Binder changes against the phosphocarrier protein HPr

The target is HPr from Anaerobiospirillum, a small protein that relays phosphate in the bacterial sugar-uptake system, and the chain used here may be one domain of it. Its sequence is: MIEVTYKLTDPRGMHARPAGQLVKVLSGFKSSVQLGSGANRVDGKRLLAVMKLAMQQGDDLTLVFEGEDEAEAAKTAEEFLKQNL

The site combines a greasy surface with a basic rim. A16, G20, V23, L47, L48 and M51 of the target supply the nonpolar part, while R12, R17, K24, R46 and K52 bring positive charge around it. Structures and outcomes alike come from computation, not from measured affinities.

The binder is an 82-residue helical minibinder, and its starting sequence is: SNSVKVDPEIRKLLDELLEELEKISDNPDDIEDIRYLFNFADDADDILEVIEWVAKKKPLYRRILRKYFRIIKKVVERKRNQ

Here is the predicted structure of the unmutated complex.
């Protein structure tokens, strides 16, 4: 199990296009991923669930990875976030 | 997703829906976001969920979105009974 925390920098927060791109990245891994803020976590492979979190610029996004490829999934997700959100 | 698995009749209704929203919207980011969400959807149930969620969050679009929700829901139900 790997947990990543990332502070959103995009002025529009977790808006549709970068959220969809993130979901596609996460969906490429076998590991499960829970994504959210505090206790409010959703399946990170479900775009509308991610959108419903309504995360804004400056919010701390938490991703919890669990599976055979969890290390690669966490690394790839963090790189994506730094470049796009 | 790379493919849209939604019936052509429903896709035509989504195009009409987006055209009506564009006529009243003052924020092109909203229209592009909604279009992206429709294109990402895997099936008609996802489409209906997107419409419902946007209608809740965006009062300006609510009447138009609820109109199309009812129309699309009827198409979905009709096709399930075939």
């Amino acid at each position: 199990m790997i947990e990543v925390t990332y502070k959103l920098t995009d002025p529009r927060g977790m808006h549709a296009r970068p959220a969809g791109q993130l979901v596609k990245v996460l969906s490429g891994f076998k590991s499960s991923v829970q994504l959210g803020s505090g206790a409010n976590r959703v399946d990170g492979k479900r775009l509308l669930a991610v959108m419903k979190l309504a995360m804004q610029q400056g919010d701390d996004l938490t991703l919890v990875f669990e599976g055979e490829d969890e290390a690669e999934a966490a690394k790839t997700a963090e790189e994506f976030l730094k470049q796009n959100l | 997703s790379n493919s849209v698995k939604v019936d052509p009749e429903i896709r035509k209704l989504l195009d009409e829906l987006l055209e009506e929203l564009e006529k009243i919207s003052d924020n092109p980011d909203d229209i592009e976001d909604i279009r992206y969400l429709f294109n990402f959807a895997d099936d008609a149930d996802d489409i209906l969920e997107v419409i419902e969620w946007v209608a809740k969050k965006k009062p300006l679009y609510r009447r138009i979105l609820r109109k199309y929700f009812r129309i699309i829901k009827k198409v979905v139900e009709r096709k399930r009974n075939q």

In the starting model, helix 2 of the binder carries most of the interface. D29 and D33 form salt bridges with the target's R12, and D33 also touches A16. Y36 lies against A16, R17, G20 and L47, L37 against A16 and L47, and F40 against G20, V23, K24 and L47. From helix 3, E49 touches L48 and pairs with K52, while W53 covers L48, M51 and K52. Each step below made two changes to the template, meaning the best design up to that point, so the effects of the two are hard to separate.

The first step changed D15E in helix 1 and K58L in a loop. Relative to the template, the pair seems, by prediction, to strongly disfavor complex formation with the target. Neither original residue had a steady contact with the target, and the model no longer settled on a reliable placement for the binder. The contacts do not explain the loss. The template stayed as it was.

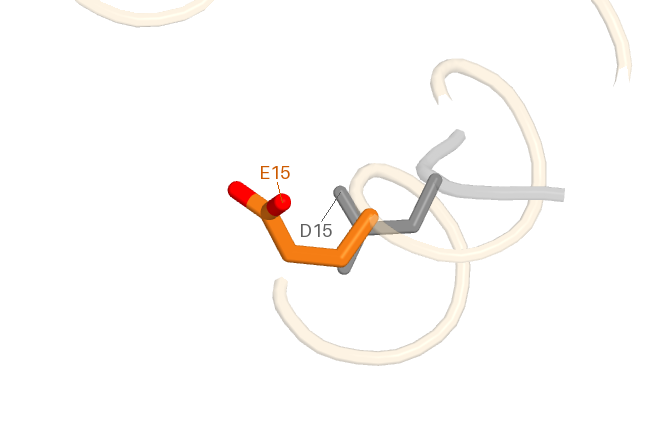
Close-up of D15E, with the old side chain gray and the new one orange; target residues are blue in these views, but none is close enough to be drawn here. In every panel, a dashed line is a polar contact in that particular model; the text counts only contacts that most of the models share.

The next step joined L37F in helix 2 to A41V in a loop. Judged against the template, the two together confer much diminished predicted binding to the target. L37 had rested on the target's A16 and L47, whereas A41 touched nothing there. With the binding pose now uncertain, no new contacts can be read. The bulk of the phenylalanine ring may suit this spot poorly, but A41V could share the blame. The template was kept.

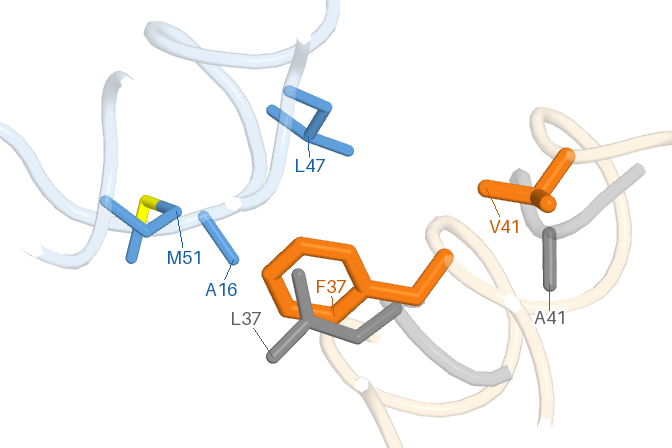
Close-up of L37F and A41V, with target residues A16, L47 and M51.

L37F came again, this time with D29K, also in helix 2. If we introduce this pair, what we should see, according to the model, is far looser binding. D29 had paired with the target's R12; K29 still touched R12, but with like charges facing each other, which probably repel. F37 kept A16 and L47 and added M51, E32 of the binder gained a salt bridge with R17, and E49 now touched K52. Those gains did not rescue the design, and the template was unchanged.

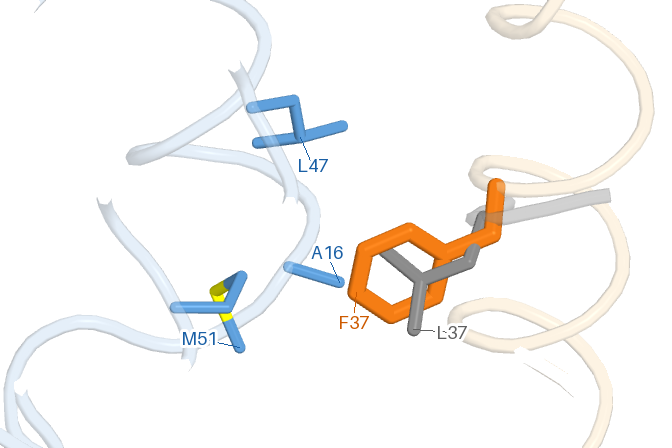
Close-up of L37F, with target residues A16, L47 and M51.

Then L37W was tried with W53V, moving the large aromatic side chain from helix 3 to helix 2. Relative to the template, this seems, in the prediction, to disfavor complex formation with the target by a wide margin. W53 had covered the target's L48, M51 and K52, and the much smaller valine probably cannot cover as much. L37 had met A16 and L47. The modelled complex lost its definition, so neither replacement can be given a contact, and the template was retained.

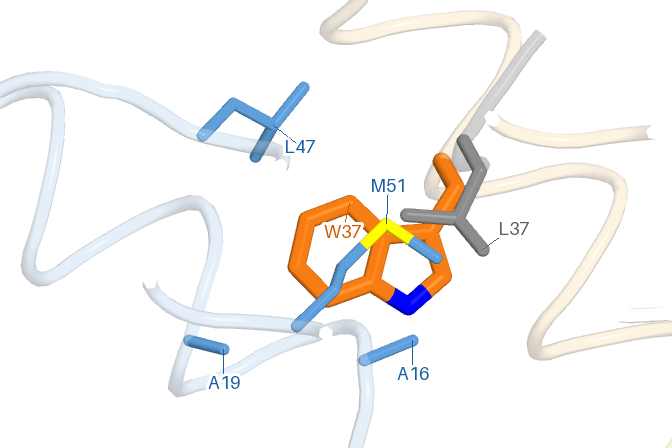
Close-up of L37W, with target residues A16, A19, L47 and M51.

The following step made S1K, at the start of the chain, and L37I. Judged against the template, the pair confers diminished predicted binding to the target, a clear loss though not among the large ones. Position 1 had no steady contact before or after. I37 held on to A16 but lost L47. Isoleucine is as greasy as leucine but differently branched, so shape may matter here as well as polarity. The template stood.

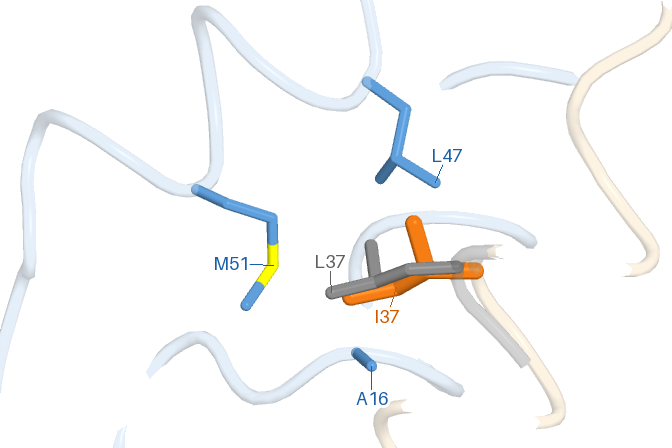
Close-up of L37I, with target residues A16, L47 and M51.

Next came D29S and F40M, both in helix 2. If we introduce them together, the model leads us to expect much looser binding. Serine has no charge with which to replace D29's salt bridge to the target's R12. F40 had spread over G20, V23, K24 and L47, and methionine lacks its flat ring. Either loss could have hurt, and the model gave no dependable pose from which to judge them. The template did not change.

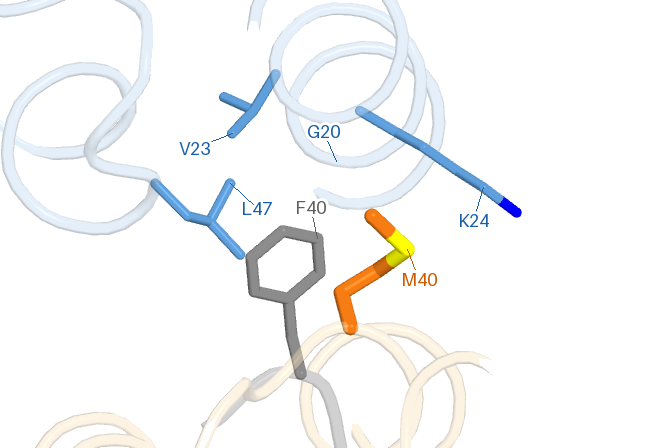
Close-up of F40M, with target residues G20, V23, K24 and L47.

L37D in helix 2 was then paired with E49R in helix 3. Relative to the template, the combination seems to disfavor complex formation strongly, again as a prediction. L37 had met the nonpolar A16 and L47 of the target, where a charged aspartate is probably unwelcome. E49 had touched L48 and paired with K52; arginine puts a positive charge where a negative one had been useful. The complex was no longer modelled with any certainty, and the template carried on.

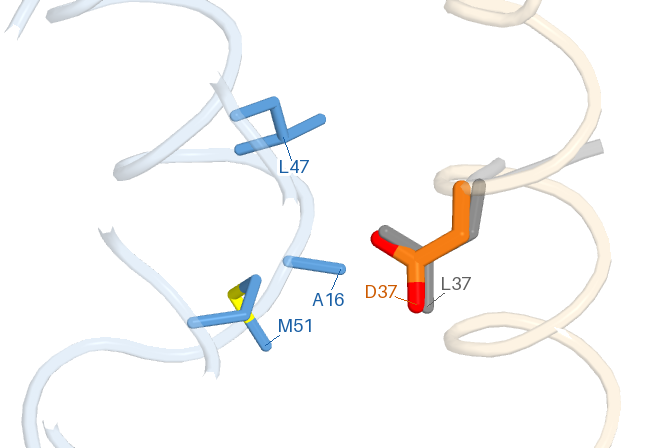
Close-up of L37D, the variant laid onto the earlier design's pose, with target residues A16, L47 and M51.

The next pair was Y36F in helix 2 and E49Q in helix 3. Judged against the template, it confers greatly diminished binding to the target in the prediction. Y36 had touched A16, R17, G20 and L47 of the target, and phenylalanine keeps the ring but drops the hydroxyl. Glutamine is close to glutamate in size but carries no charge to pair with K52. That missing charge is a plausible cause, though the pose was too uncertain to show it. The template was kept.

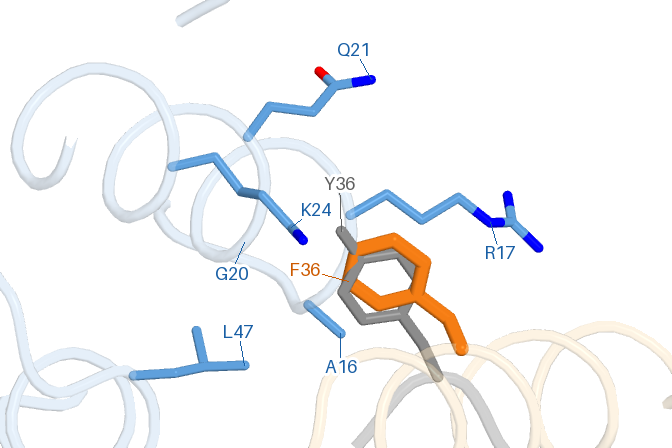
Close-up of Y36F, with target residues A16, R17, G20, Q21, K24 and L47.

L37F returned alongside V50F, one ring added in helix 2 and another in helix 3. If we introduce both, what we should see in the model is far looser binding. L37 had rested on the target's A16 and L47, while V50 had only a marginal contact with L48. Two larger side chains may simply have been too much bulk for the existing fit. No trustworthy arrangement emerged, so this stays a guess, and the template remained in place.

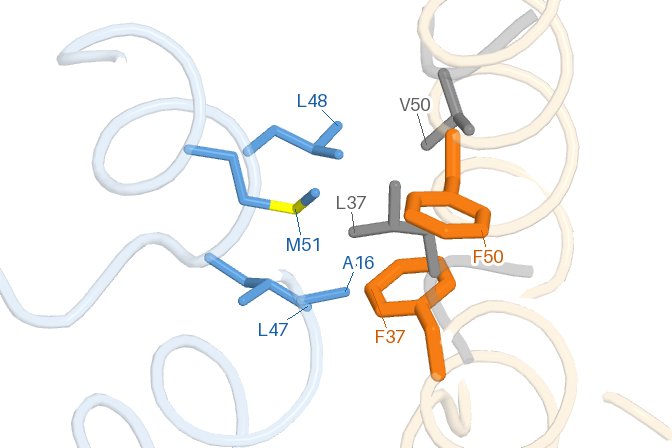
Close-up of L37F and V50F, with target residues A16, L47, L48 and M51.

Y36F was also tried with E49Y. Relative to the template, the pair seems to disfavor complex formation with the target, and the predicted drop is large. The tyrosine at 49 has a ring that might meet L48, but it lacks the negative charge that E49 had offered K52. At 36, the ring that had met A16, R17, G20 and L47 again lost its hydroxyl. Y36F has now appeared only beside a change at E49, so its own effect is unknown. The model could not place the binder firmly, and the template was untouched.

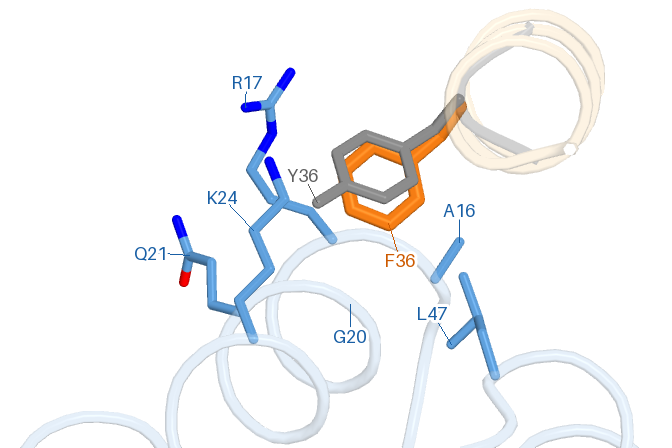
Close-up of Y36F, the variant laid onto the earlier design's pose, with target residues A16, R17, G20, Q21, K24 and L47.

Two neighbors in helix 2 were changed next, Y36E and L37G. Judged against the template, they confer much diminished predicted binding to the target. Y36 and L37 had together covered A16 and L47, with Y36 also reaching R17 and G20. Glycine has no side chain to offer, and glutamate swaps an aromatic ring for a charge, so much of the nonpolar contact was probably lost. With no settled pose the detail is missing. The template stayed.

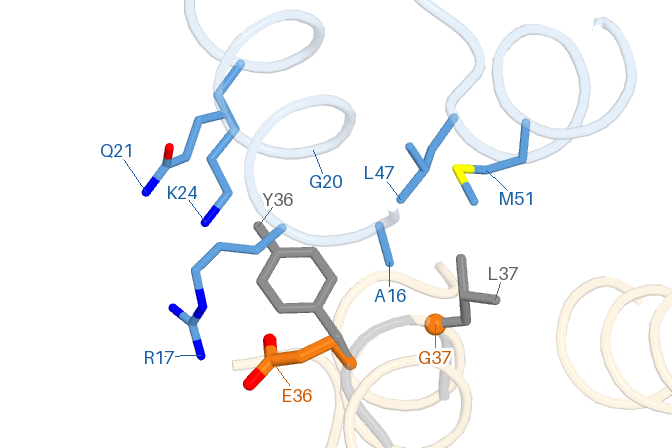
Close-up of Y36E and L37G, the variant laid onto the earlier design's pose, with target residues A16, R17, G20, Q21, K24, L47 and M51.

The next step combined L37M and N39I, both in helix 2. If we introduce them, what we should see, on the model's account, is tighter binding. M37 gave up A16 and L47 and settled on the target's M51, while position 39 touched nothing before or after. Around them, D29 gained a backbone hydrogen bond to R12, E32 a salt bridge with R12, and D33 a hydrogen bond to the backbone of A16. Y36 lost G20, and F40 lost V23. Methionine's long, flexible, greasy side chain may suit this spot, but N39I cannot be ruled out as a contributor. This design became the new template.

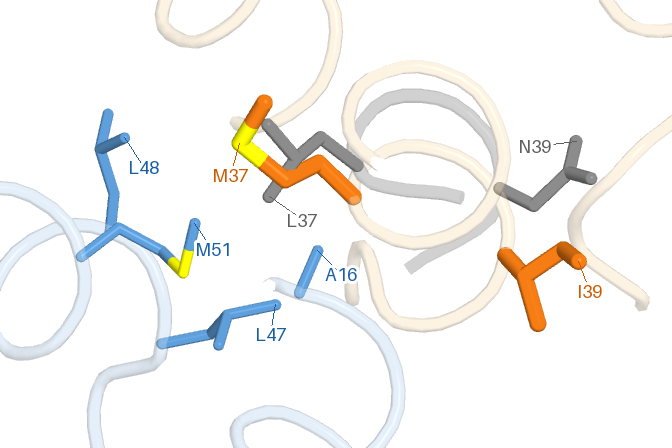
Close-up of L37M and N39I, with target residues A16, L47, L48 and M51.

On that template, F40Y in helix 2 was joined to K58L in a loop. Relative to the template, the pair seems, by prediction, to disfavor complex formation with the target strongly. F40 had met G20, Q21 and L47; Y40 kept the first two and lost L47. The added hydroxyl makes the ring more polar, which may not suit a nonpolar neighbor. Position 58 had no steady contact either way, so its part is unclear. The template with M37 and I39 was kept.

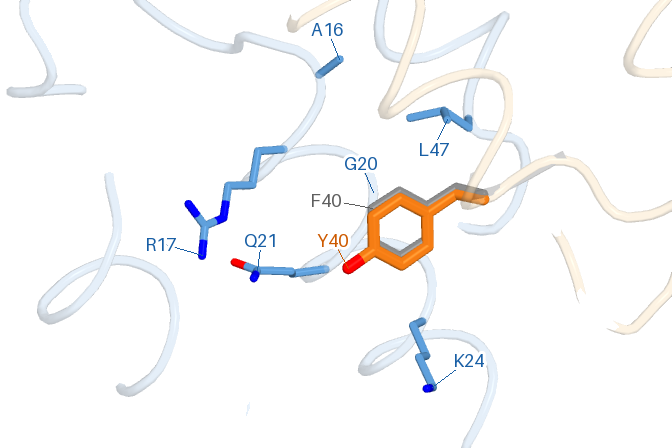
Close-up of F40Y, with target residues A16, R17, G20, Q21, K24 and L47.

E32Q and M37T, both in helix 2, followed. Judged against the template, they confer greatly diminished binding to the target, as computed. Q32 lost the salt bridge with R12, as expected for an uncharged side chain. T37, shorter and more polar than methionine, lost M51 and only grazed A16 and L47. The hydrogen bonds from D29's backbone to R12 and from D33 to the backbone of A16 went too, as did F40's contact with L47. The template was unchanged.

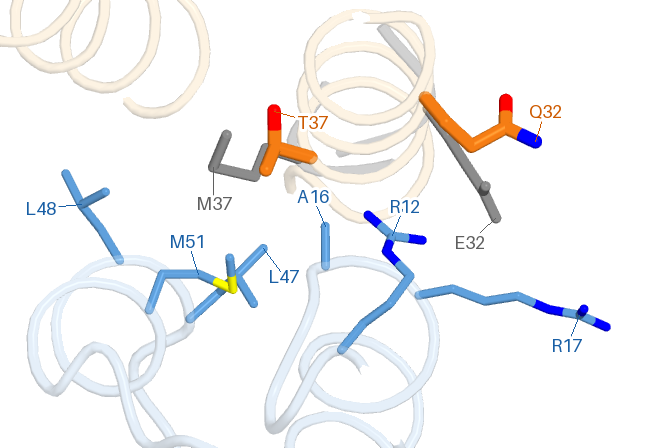
Close-up of M37T and E32Q, with target residues R12, A16, R17, L47, L48 and M51.

Next, L14I in helix 1 was made with D29E in helix 2. If we introduce these two, the prediction is for much looser binding. Position 14 had no steady contact before or after. E29 still touched the target's R12 but lost both the salt bridge and the backbone hydrogen bond, and M37 let go of M51. Glutamate has the same charge as aspartate on a longer side chain, so length may matter at 29. The template held.

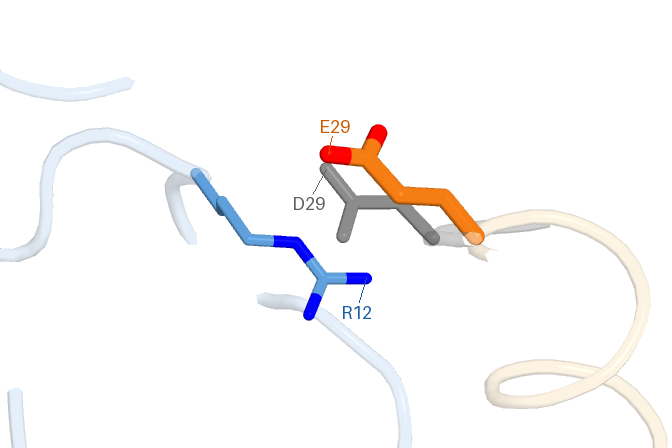
Close-up of D29E, with target residue R12.

P8E in helix 1 and A41L in a loop came next. Relative to the template, the pair seems to favor complex formation with the target, according to the prediction. Neither position touched the target before or after. The one recorded gain was elsewhere, where V50 of helix 3 now rested on the target's L48. How either change would bring that about is not something the contacts show. Both were carried forward in a new template, along with M37 and I39.

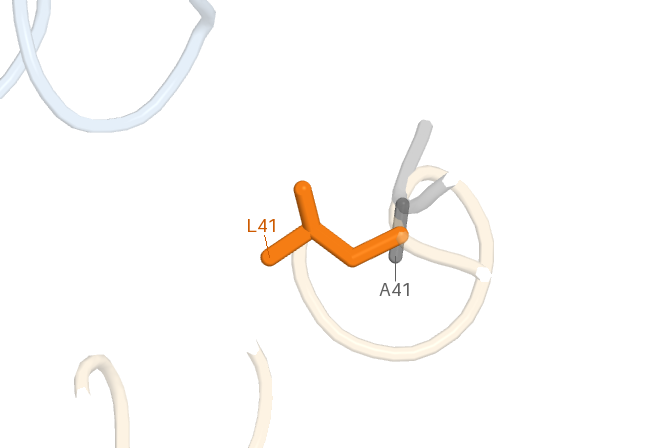
Close-up of A41L; no target residue is close enough to be drawn.

D33E and F40N, both in helix 2, were tried on this design. Judged against the template, they confer much diminished predicted binding to the target. E33 kept the hydrogen bond to the backbone of A16 and the contact with A16, and added H15, but lost the salt bridge with R12. F40 had covered G20, V23, K24 and L47; N40 barely reached L47. A small polar side chain is probably a poor substitute for an aromatic ring there. The template was retained.

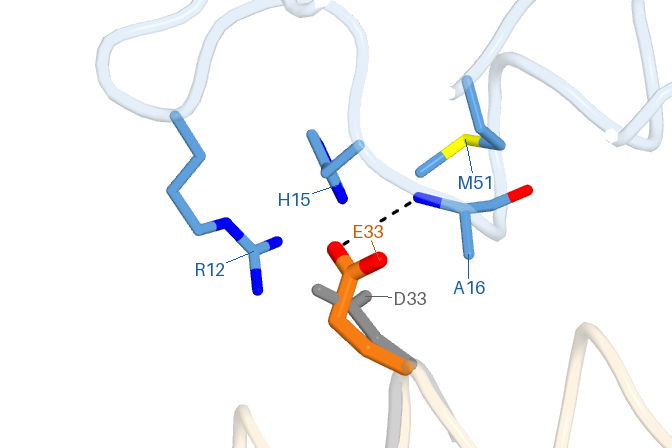
Close-up of D33E, with target residues R12, H15, A16 and M51.

The next step took E32L in helix 2 with E49Q in helix 3. If we introduce both, what we should see in the model is far looser binding. E32 had formed a salt bridge with the target's R17, and L32 had no steady contact. E49 had touched L48 and paired with K52; Q49 only skimmed L48. Each change removed a negative charge facing a positive one, which probably accounts for part of the loss. The template stayed as it was.

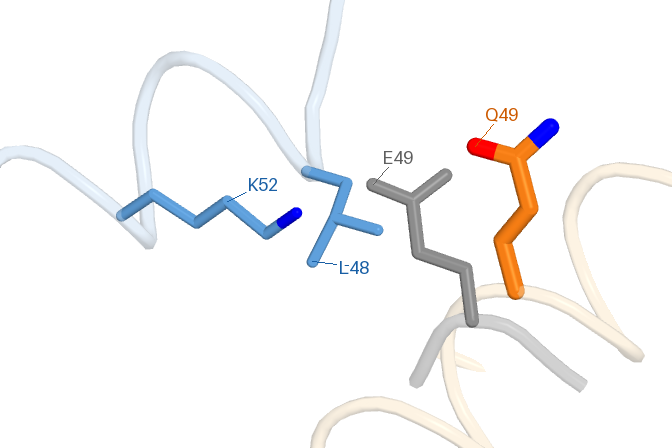
Close-up of E49Q, with target residues L48 and K52.

That leaves the template with P8E, L37M, N39I and A41L as the best design of the run, predicted to be far better than the start. Its modelled interface is confident, and includes a salt bridge between D46 of the binder and R46 of the target. Its sequence is: SNSVKVDEEIRKLLDELLEELEKISDNPDDIEDIRYMFIFLDDADDILEVIEWVAKKKPLYRRILRKYFRIIKKVVERKRNQ

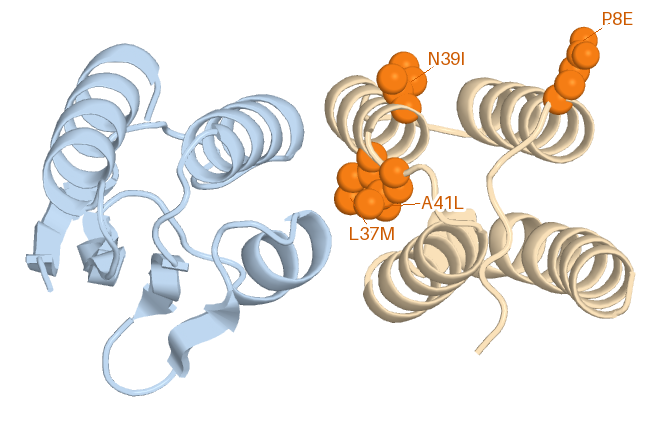
The whole final complex, target pale blue and binder pale orange, with the side chains that differ from the start shown as orange spheres.

What this target seems to want is a binder with a greasy center and acids around it. The predictions favor acids at 29, 32, 33 and 49, facing R12, R17 and K52. Every replacement tried at these positions came with a large predicted loss, including the swaps between aspartate and glutamate at 29 and 33, so length may count as well as charge. At 40 they favor phenylalanine over methionine, tyrosine or asparagine, and at 36 tyrosine, although phenylalanine was never tested there without a change at 49. Position 37 favors a flexible, nonpolar side chain: methionine came with a gain, while phenylalanine, tryptophan, isoleucine, aspartate, glycine and threonine all came with losses. W53 covers L48, M51 and K52 and looks worth keeping, though its one replacement came alongside L37W. What to avoid, on this evidence, is positive or neutral side chains facing the basic rim, and polar or bulky ones at 37. Because every step changed two residues, these lessons are expectations to test one change at a time, and the gains that came with N39I, P8E and A41L, which touch nothing on the target, remain unexplained.